The starting design was an antibody Fv, a pair of heavy and light variable domains, directed against a TldD/PmbA family protein from Hyphomicrobiales. It had no reliably predicted position on that target. All structures and binding effects described here were computed, and none was measured.

Target sequence: MDADRIVALVTAAGIELTDRRRSAKGDGWSLSFSNGTTVEVGDDGSARIAGKGARAVATLLDLPAASRGT

Starting design: VH: EVQLQQSGPGLVKPSQTLSLTCAISGDSSSSIVSLWNWIRQSPSRGLEWLGRTLSKSSLVNDYAVSVKSRITINPDTSKNQFSLQLNSVTPEDTAVYYCARKQILLDSDDTQSGLDVWGQGTMVTVSS VL: QAVVTQPASVSGSPGQSITISCTGTSSDVRYTNYISWYQQHPGKAPKLIIYEDSKRPSGISYRFSGSKSGNTASLTISGLQAEDEANYYCSSSGPGISFGGGTKVTVL

Structure prediction before any mutation:
Amino acid sequence: MDADRIVALVTAAGIELTDRRRSAKGDGWSLSFSNGTTVEVGDDGSARIAGKGARAVATLLDLPAASRGT
Amino acid sequence: EVQLQQSGPGLVKPSQTLSLTCAISGDSSSSIVSLWNWIRQSPSRGLEWLGRTLSKSSLVNDYAVSVKSRITINPDTSKNQFSLQLNSVTPEDTAVYYCARKQILLDSDDTQSGLDVWGQGTMVTVSS
Amino acid sequence: QAVVTQPASVSGSPGQSITISCTGTSSDVRYTNYISWYQQHPGKAPKLIIYEDSKRPSGISYRFSGSKSGNTASLTISGLQAEDEANYYCSSSGPGISFGGGTKVTVL
């Protein structure tokens, strides 16, 4: 799972991307969305989802129902 | 209340393209995301998921590996429909084909992640 | 893609409880994937009866209950009735959807 695919899936569901930045450690991307969800996606394909609406976004992305970052 | 109505030919010759359409009625909430799926069922393979699309873009389609090279699912939001095309069919593609909805509630912890609405089914026979 | 397995058939008498198992074989995200259950009568489309392992959609009888432990999910039908005679399928979400082979329930 990479940042481009995450942005494509979430925005296709009608949730707007509000910010995309390289992570502070430089090893991934920090994505912010209009529903209050944040996604930290590593260059290794790992993903952590937090914030409001994180469960719906995790379901949309086919991630486990209980993400550790939520 | 959402209903799915399928249409398309029930007989297709080998090497041709199977084309089906699923018409959607009653769906309208902006707080709900719908994933539109195609599934088929045969005695030899049972229920087999083929692929899905979001109502807004075919660029985010997911397809089963077994058919990925031959399948296309297209949303048509102007007609409130989505379609299945399966190219280069063989008799092994003979099955009952279903369209089905998976719904995600954006503002709830209850995402309703199952296939909650199904079309009536279309028997497709691939034969010379 | 992971395979989920079900028994081919289960039978019970009216009023009894029966349980159908659904066991995954994958060692990755399958342990946390949601399980759904579908009922299918002959000539009809499948009908969702359980989602997210144990939740019932509106209009589904409380006689249907679902649970999951480890990589095995269970559907229990209590107070078995003639109209429960059907095929039952589990499904596991993941990359796509994986269906079990189905279980024919016979009411004796």
């Amino acid at each position: 799972m990479d940042a481009d695919r995450i942005v494509a899936l979430v925005t296709a569901a009608g949730i707007e991307l509000t910010d995309r930045r390289r992570s502070a450690k430089g090893d991934g991307w920090s994505l912010s969305f209009s529903n209050g969800t944040t996604v930290e996606v590593g260059d290794d394909g790992s993903a952590r989802i937090a914030g409001k609406g994180a469960r719906a976004v995790a379901t949309l992305l086919d991630l486990p129902a209980a993400s550790r970052g939520t | 209340e959402v209903q799915l109505q399928q249409s398309g030919p029930g007989l297709v010759k080998p090497s041709q393209t199977l084309s089906l359409t699923c018409a959607i009625s009653g769906d309208s909430s902006s707080s709900i995301v719908s994933l539109w799926n195609w599934i088929r069922q045969s005695p030899s393979r049972g229920l087999e998921w083929l692929g899905r699309t979001l109502s807004k873009s075919s660029l985010v389609n997911d397809y089963a590996v077994s058919v990925k090279s031959r399948i296309t699912i297209n949303p048509d939001t102007s007609k409130n429909q989505f379609s299945l095309q399966l190219n280069s069919v063989t008799p092994e593609d003979t099955a009952v084909y279903y369209c089905a909805r998976k719904q995600i509630l954006l503002d709830s912890d209850d995402t309703q992640s199952g296939l909650d609405v199904w079309g009536q089914g279309t028997m497709v026979t691939v034969s010379s | 893609q992971a395979v989920v397995t079900q028994p081919a058939s289960v039978s019970g008498s009216p009023g009894q409880s029966i349980t159908i198992s659904c066991t995954g074989t994958s060692s990755d995200v399958r342990y946390t994937n949601y399980i759904s259950w579908y009922q299918q009568h002959p000539g009809k489309a499948p009908k969702l009866i359980i989602y997210e392992d144990s939740k019932r959609p509106s209009g589904i009888s409380y006689r249907f209950s679902g649970s999951k432990s480890g990589n095995t999910a269970s559907l229990t039908i209590s107070g078995l009735q003639a109209e429960d005679e059907a095929n039952y399928y589990c499904s596991s979400s993941g990359p796509g959807i994986s269906f079990g082979g189905g279980t024919k329930v016979t009411v004796l």

Residues are numbered sequentially along each chain, not by an antibody numbering scheme. Those labelled heavy or light belong to the binder, and CDRs are its complementarity-determining loops.

## Candidate 1

The first candidate carried heavy p.Leu54Val/p.Thr111Val, in CDR-H2 and CDR-H3, where neither original residue could be assigned a target partner. Prediction placed it level with the starting design. Its position on the target remained uncertain, leaving no contacts to interpret, and both substitutions were dropped.

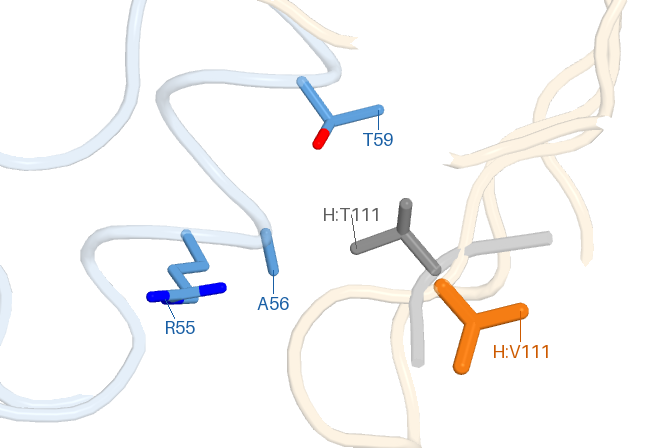
Heavy p.Thr111Val, with the old side chain in gray, the new one in orange, and target Arg55, Ala56 and Thr59 in blue. Throughout, dashed lines are the polar contacts of just the one model drawn; some don't hold up in repeat predictions, and the text doesn't count them.

## Candidate 2

Heavy Thr111, still without a known partner, was next changed alone by p.Thr111Gln. Predicted binding improved, and this became the best design so far. The Fv now adopted a credible pose, with the glutamine lying against target Arg55, Ala56 and Thr59. Longer than threonine or valine, glutamine probably reached this helical surface more easily, and its amide suited the partly polar surroundings.

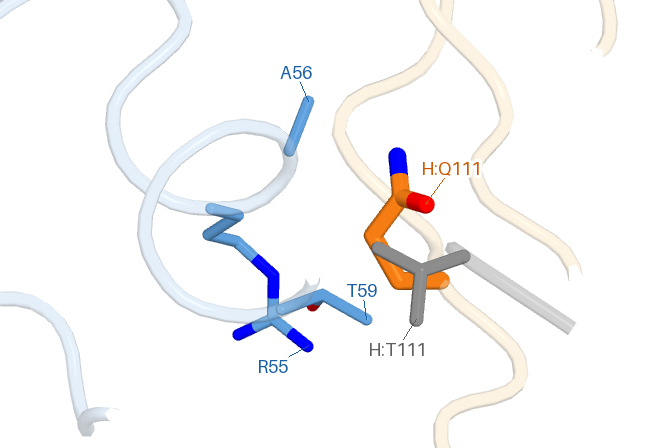
Heavy p.Thr111Gln with target Arg55, Ala56 and Thr59.

## Candidate 3

Heavy p.Leu35Lys and light p.Thr32Tyr altered the first CDR of each chain. The leucine had rested against target Leu60, and the threonine against target Pro64. By the model's reckoning, this variant was a stronger binder than the best design so far, and both substitutions were kept.

Heavy Lys35 still lay against target Leu60, but also hydrogen-bonded to its backbone and formed a salt bridge with target Asp62. Light Tyr32 only grazed target Pro64, and heavy Asn61 lost a backbone hydrogen bond to target Arg5. The lysine, combining a nonpolar stem with a charged tip, was the likelier contributor, although it was not tested alone.

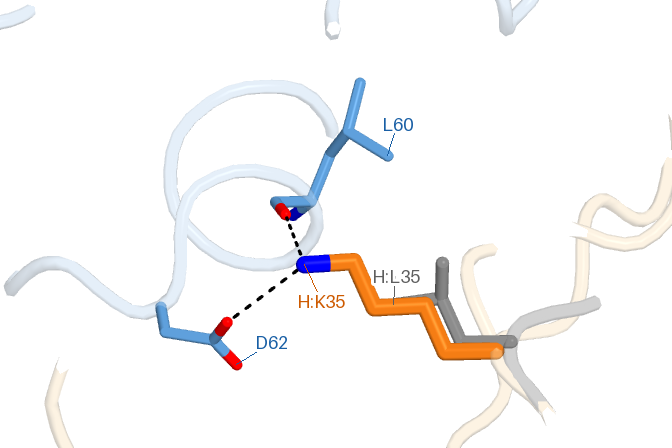
Heavy p.Leu35Lys with target Leu60 and Asp62.

## Candidate 4

Heavy p.Ile32Thr/p.Trp36Leu/p.Gln112Ile/p.Ser113Asp changed two residues in CDR-H1 and two in CDR-H3. Of these, only Ser113 had reached the target, brushing Thr59. Taking on the set brought a computed improvement in binding, and all four were carried forward.

Heavy Asp113 settled against target Thr59 and formed a salt bridge with target Arg68, though it also came near the negative target Asp62. The other three made no lasting contact. Light Tyr34 moved from target Pro64 to Ala65. The new charge pair offered a plausible explanation, but indirect effects on loop shape could not be excluded.

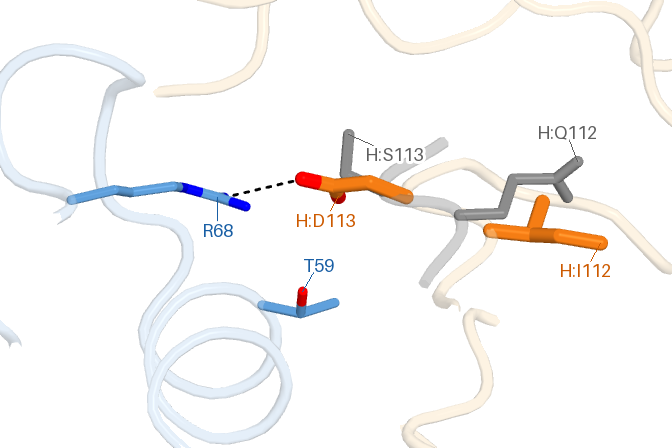
Heavy p.Ser113Asp/p.Gln112Ile with target Thr59 and Arg68.

## Candidate 5

Heavy p.Leu106Val, in CDR-H3, was paired with light p.Tyr32Asp. The leucine had lightly touched target Ala13, Ile15 and Ala56, and the tyrosine target Pro64 and Ala65. Incorporating the pair left predicted affinity essentially unaltered, and it was not retained. The valine fitted against target Ile15, while the aspartate made only glancing contacts. A smaller hydrophobic residue apparently sufficed at heavy 106 in this combination.

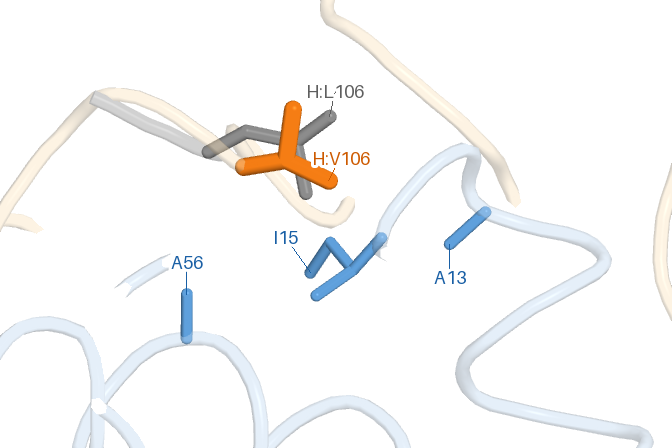
Heavy p.Leu106Val with target Ala13, Ile15 and Ala56.

## Candidate 6

This candidate combined heavy p.Ser108Pro, in CDR-H3, with light p.Tyr34Leu, in CDR-L1. The serine had skimmed target Ala56, and the tyrosine had lain against target Ala65 and Arg68. The model indicated a much weaker interface, and the pair was discarded.

The proline engaged target Arg55, and the leucine kept only target Ala65. Heavy Asp109 and Lys102 lost hydrogen bonds to target Arg55 and Thr59, respectively. Proline restricts the backbone and may have distorted CDR-H3, although this candidate could not separate the two substitutions.

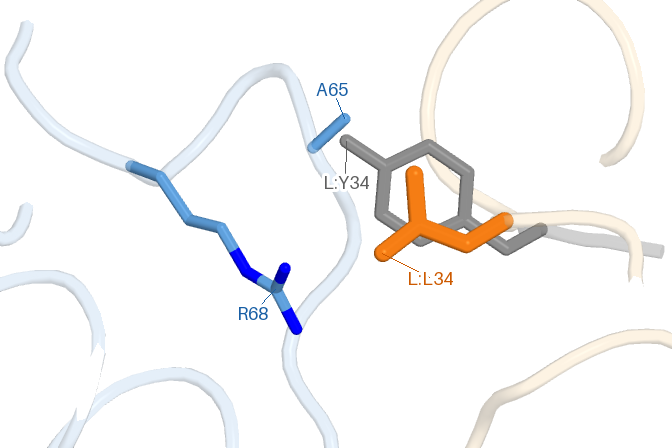
Light p.Tyr34Leu with target Ala65 and Arg68.

## Candidate 7

Heavy p.Asp109Gly/p.Asp113Ala removed two negative charges from CDR-H3. Asp109 had bonded to target Arg55 through its backbone, while Asp113 had contacted target Thr59 and paired with Arg68. Prediction placed the candidate below the best design so far, and it was set aside.

Glycine preserved the backbone bond, but alanine lost the salt bridge, and light Tyr34 slipped away from target Ala65 and Arg68. The weakened hold around that arginine, or added flexibility from glycine, could have accounted for the decline.

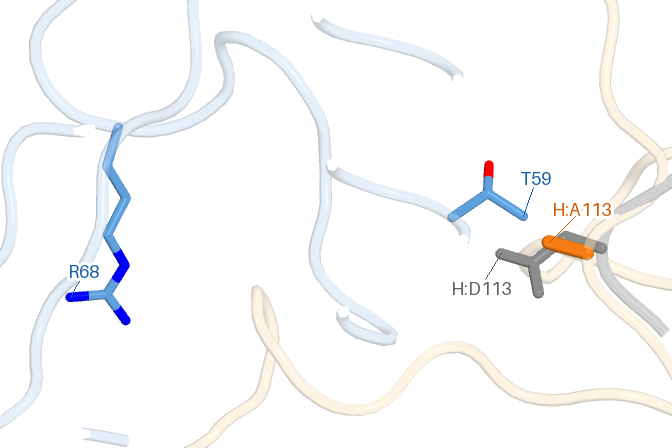
Heavy p.Asp113Ala with target Thr59 and Arg68.

## Candidate 8

Heavy p.Arg52Thr, in CDR-H2, was tested with light p.Tyr34Leu. The arginine had formed a salt bridge with target Asp62, and the tyrosine had met target Ala65 and Arg68. Computed binding was about the same, so the best design so far stood.

The threonine found no stable partner, and the leucine merely brushed target Leu63 and Pro64. Other binder lysines near target Asp62 may have made the arginine dispensable. Tolerance of the leucine here also cast suspicion on the proline in candidate 6.

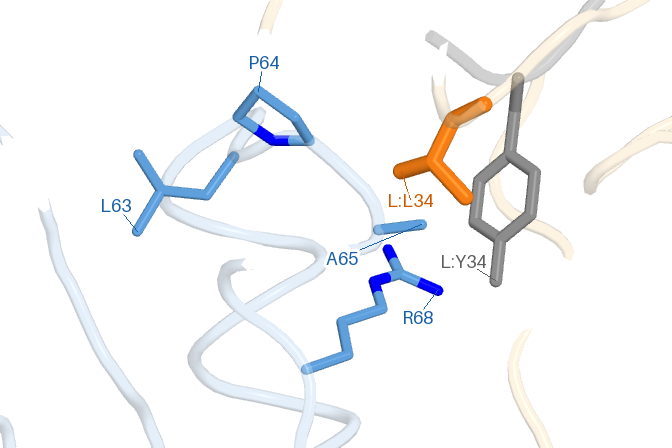
Light p.Tyr34Leu with target Leu63, Pro64, Ala65 and Arg68.

## Candidate 9

Heavy p.Lys35Tyr and light p.Tyr34Ser replaced the lysine bonded to target Leu60 and Asp62 and the tyrosine beside target Ala65 and Arg68. By the model's estimate, the variant bound about as well as the best design so far, and it was not adopted.

Heavy Tyr35 gave up the salt bridge but preserved the hydrogen bond to the target Leu60 backbone and lay against that residue. Light Ser34 lost touch with the target, and heavy Asp113 lost its bridge to target Arg68. The backbone bond may have mattered more than charge at heavy 35.

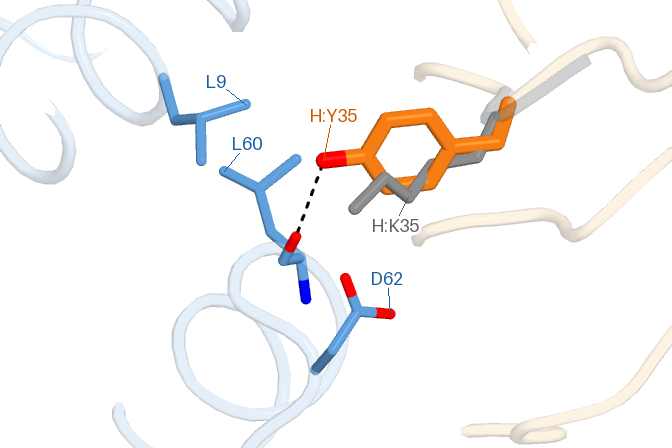
Heavy p.Lys35Tyr with target Leu9, Leu60 and Asp62.

## Candidate 10

Light p.Tyr32Trp/p.Tyr34Met exchanged the CDR-L1 tyrosines, the first just touching target Pro64 and Ala65, the second resting on target Ala65 and Arg68. Adopting these residues made no appreciable difference to modelled binding, and they were dropped.

The tryptophan made no persistent contact, and the methionine lay against target Pro64. The bridge from heavy Asp113 to target Arg68 again disappeared without evident cost, suggesting that neither it nor the tyrosines were indispensable.

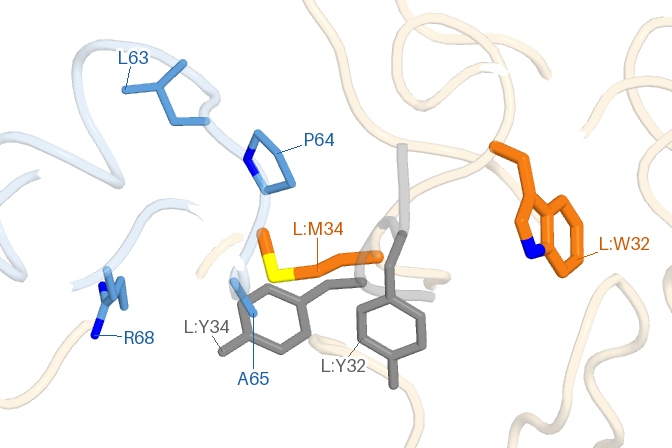
Light p.Tyr34Met/p.Tyr32Trp with target Leu63, Pro64, Ala65 and Arg68.

## Candidate 11

Heavy p.Arg52Asn accompanied light p.Glu52Trp, in CDR-L2. The arginine had paired with target Asp62, and the glutamate had grazed target Arg55. Introducing them was not predicted to alter affinity much, and neither was kept.

The asparagine made no lasting contact, again suggesting that the arginine was replaceable. The tryptophan lay against target Arg55, a generally favorable pairing of ring and cation, but heavy Asp109 lost its backbone bond to that residue. Gains and losses may have cancelled.

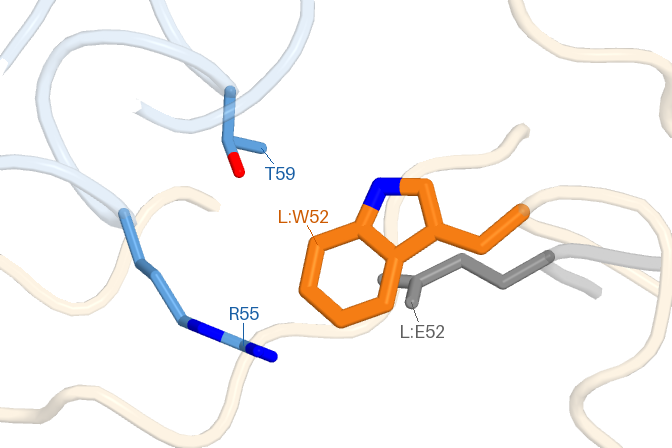
Light p.Glu52Trp with target Arg55 and Thr59.

## Candidate 12

Heavy p.Leu54Phe/p.Gln103Arg changed a CDR-H2 leucine that touched target Ala12 and a CDR-H3 glutamine with no regular partner. The model indicated a strengthened interface, and this became the best design so far.

The phenylalanine spread across target Leu9, Ala12, Ala13 and Leu60, whereas the arginine only skimmed target Thr59. Small alanines flanked by leucines offer a hydrophobic surface with room for a ring. Better coverage of it was the likeliest cause, although the substitutions were not separated.

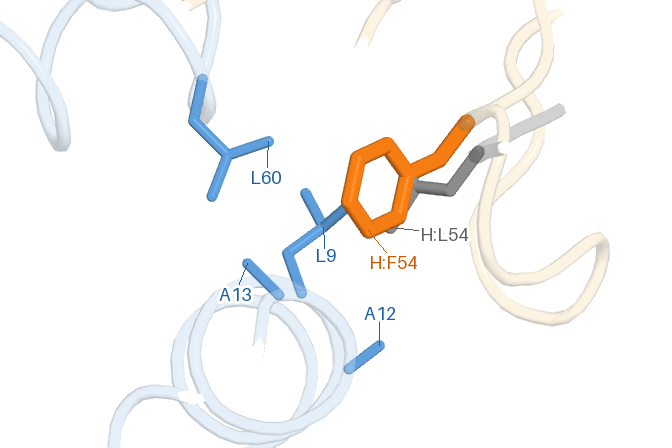
Heavy p.Leu54Phe with target Leu9, Ala12, Ala13 and Leu60.

## Candidate 13

Heavy p.Lys102Arg stood alone, in CDR-H3. The lysine had lain against target Thr59, hydrogen-bonded to its backbone and formed a salt bridge with target Asp62. Prediction placed the variant far below the best design so far, and lysine was retained.

Arginine kept the salt bridge but lost the hold on target Thr59, while heavy Arg52 lost target Asp62 and heavy Phe54 lost target Ala13. Since charge was conserved, the broad guanidinium group probably fitted poorly where the compact amino group had sat.

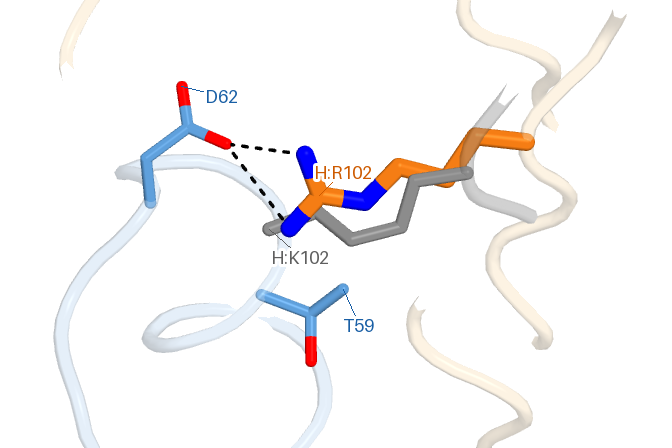
Heavy p.Lys102Arg with target Thr59 and Asp62.

## Candidate 14

Heavy p.Lys35Arg was combined with light p.Asn33Gln, in CDR-L1. The lysine had bonded to the target Leu60 backbone and to target Asp62, and the asparagine had brushed target Pro64. Predicted binding was reduced, and the pair was rejected.

The glutamine sat more closely against target Pro64. The arginine still paired with target Asp62, but lost the backbone bond and approached the positive target Arg5. Both lysine and tyrosine had made that bond, so its loss, together with repulsion, was a plausible cause.

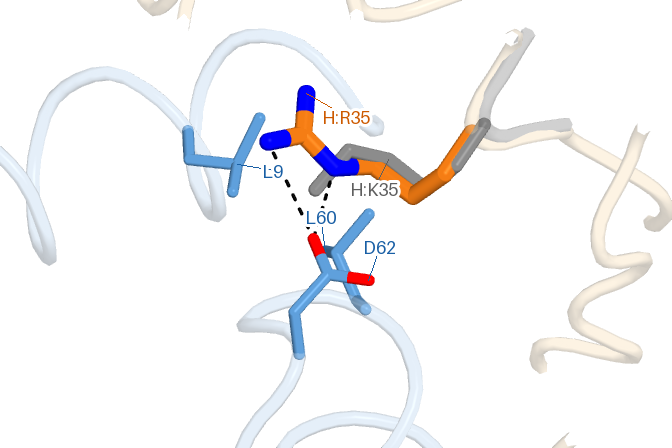
Heavy p.Lys35Arg with target Leu9, Leu60 and Asp62.

## Candidate 15

Heavy p.Phe54Leu/p.Asp113Ser restored two starting residues. The phenylalanine had covered target Leu9, Ala12, Ala13 and Leu60, and the aspartate had engaged target Thr59 and Arg68. By the model's reckoning, this was a weaker binder, and the reversions were discarded.

Leucine reached only target Ala12, and serine made just a faint contact with target Thr59. The result supported the value of the ring, the aspartate or both, without apportioning it.

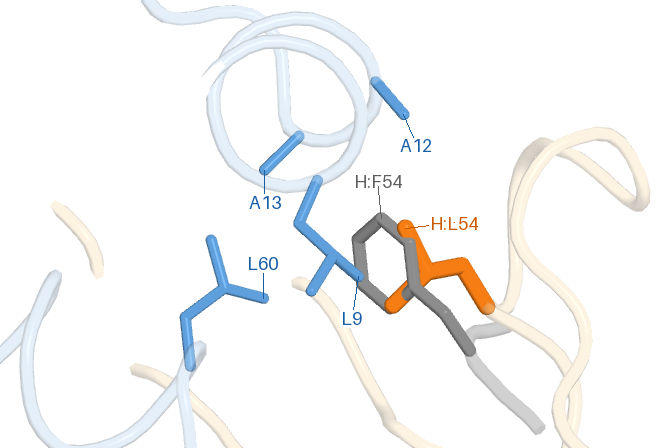
Heavy p.Phe54Leu with target Leu9, Ala12, Ala13 and Leu60.

## Candidate 16

Heavy p.Ile104Leu/p.Asp113Pro altered CDR-H3, where the isoleucine had nestled against target Ala56, Thr59 and Leu60, and the aspartate had met target Thr59 and Arg68. The computed result was a large loss of binding, and neither was kept.

Leucine lost target Ala56, proline lost the salt bridge, and both light-chain tyrosines at 32 and 34 released target Ala65. Because the bridge had been lost harmlessly before, altered side-chain branching or a proline-constrained loop probably contributed.

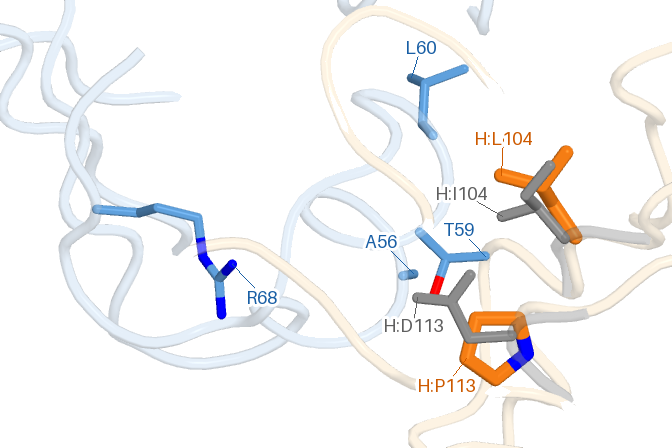
Heavy p.Ile104Leu/p.Asp113Pro with target Ala56, Thr59, Leu60 and Arg68.

## Candidate 17

Light p.Tyr31Trp enlarged a CDR-L1 residue that had only glancing contact with target Ala65 and Ala66. Incorporating it left expected affinity about the same, and it was not carried forward. The tryptophan made no sustained contact, suggesting that this position lay at the margin of the interface.

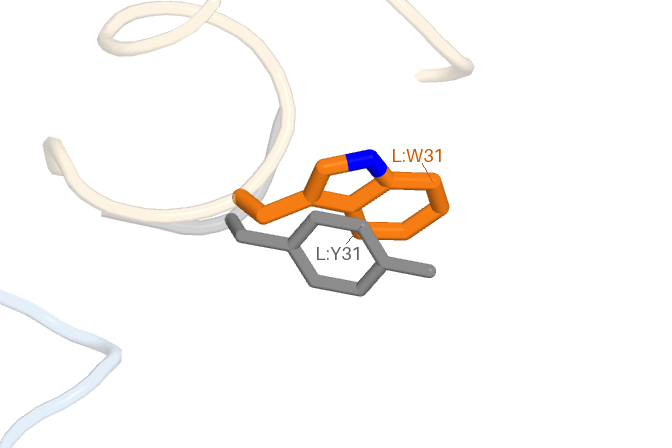
Light p.Tyr31Trp, with no target residue near enough to be drawn.

## Candidate 18

Heavy p.Leu106Thr replaced the CDR-H3 leucine that by now rested against target Ala13. The model indicated a greatly weakened interface, and leucine was retained.

Threonine contacted target Ile15 instead, as the similarly shaped valine had done without penalty in candidate 5. The shift alone therefore did not explain the loss. A hydroxyl group on a nonpolar surface was the likelier problem, although valine had been tested in an earlier design and with a second substitution.

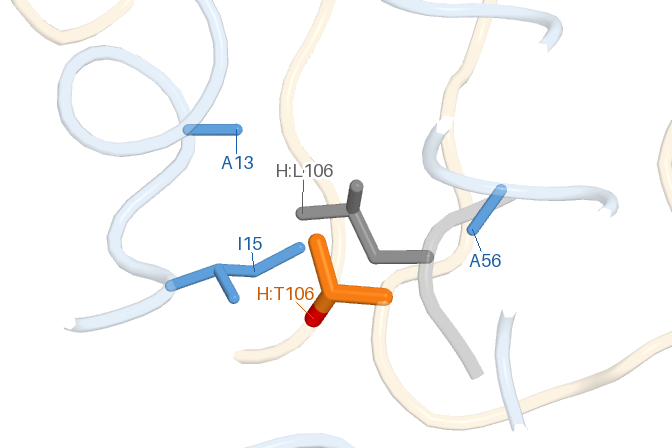
Heavy p.Leu106Thr with target Ala13, Ile15 and Ala56.

## The resulting design

Candidate 12 was the best overall, with a confidently modelled interface and far better predicted binding than the start. It carried heavy p.Ile32Thr/p.Leu35Lys/p.Trp36Leu/p.Leu54Phe/p.Gln103Arg/p.Thr111Gln/p.Gln112Ile/p.Ser113Asp and light p.Thr32Tyr.

Final sequence: VH: EVQLQQSGPGLVKPSQTLSLTCAISGDSSSSTVSKLNWIRQSPSRGLEWLGRTFSKSSLVNDYAVSVKSRITINPDTSKNQFSLQLNSVTPEDTAVYYCARKRILLDSDDQIDGLDVWGQGTMVTVSS VL: QAVVTQPASVSGSPGQSITISCTGTSSDVRYYNYISWYQQHPGKAPKLIIYEDSKRPSGISYRFSGSKSGNTASLTISGLQAEDEANYYCSSSGPGISFGGGTKVTVL

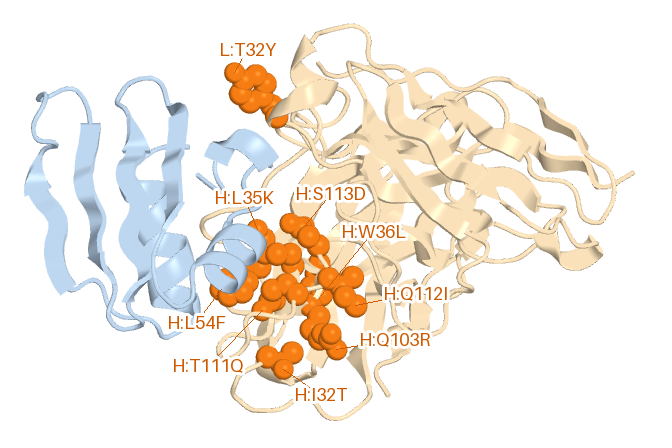
The whole final complex, with the target in pale blue, the binder in pale orange, and side chains that differ from the start as orange spheres.

The predictions favored hydrophobic cover for the helical surface around target Leu9, Ala12, Ala13, Ala56 and Leu60, supplied by an aromatic ring at heavy 54, isoleucine at heavy 104 and a nonpolar residue at heavy 106. Beside it, they favored glutamine at heavy 111 against target Arg55, Ala56 and Thr59. Lysines at heavy 102 and 35 paired with target Asp62 while bonding to the backbones of target Thr59 and Leu60, respectively, though tyrosine appeared acceptable at heavy 35. Aspartate at heavy 113, facing target Thr59 and Arg68, was also preferred, but was never tested alone.

Heavy 52 and light 31, 32, 34 and 52 tolerated change with little predicted effect. The clearest things to avoid were arginine at heavy 102 and polar threonine at heavy 106. On the evidence of paired substitutions, the predictions also disfavored arginine at heavy 35 and proline at heavy 108 or 113.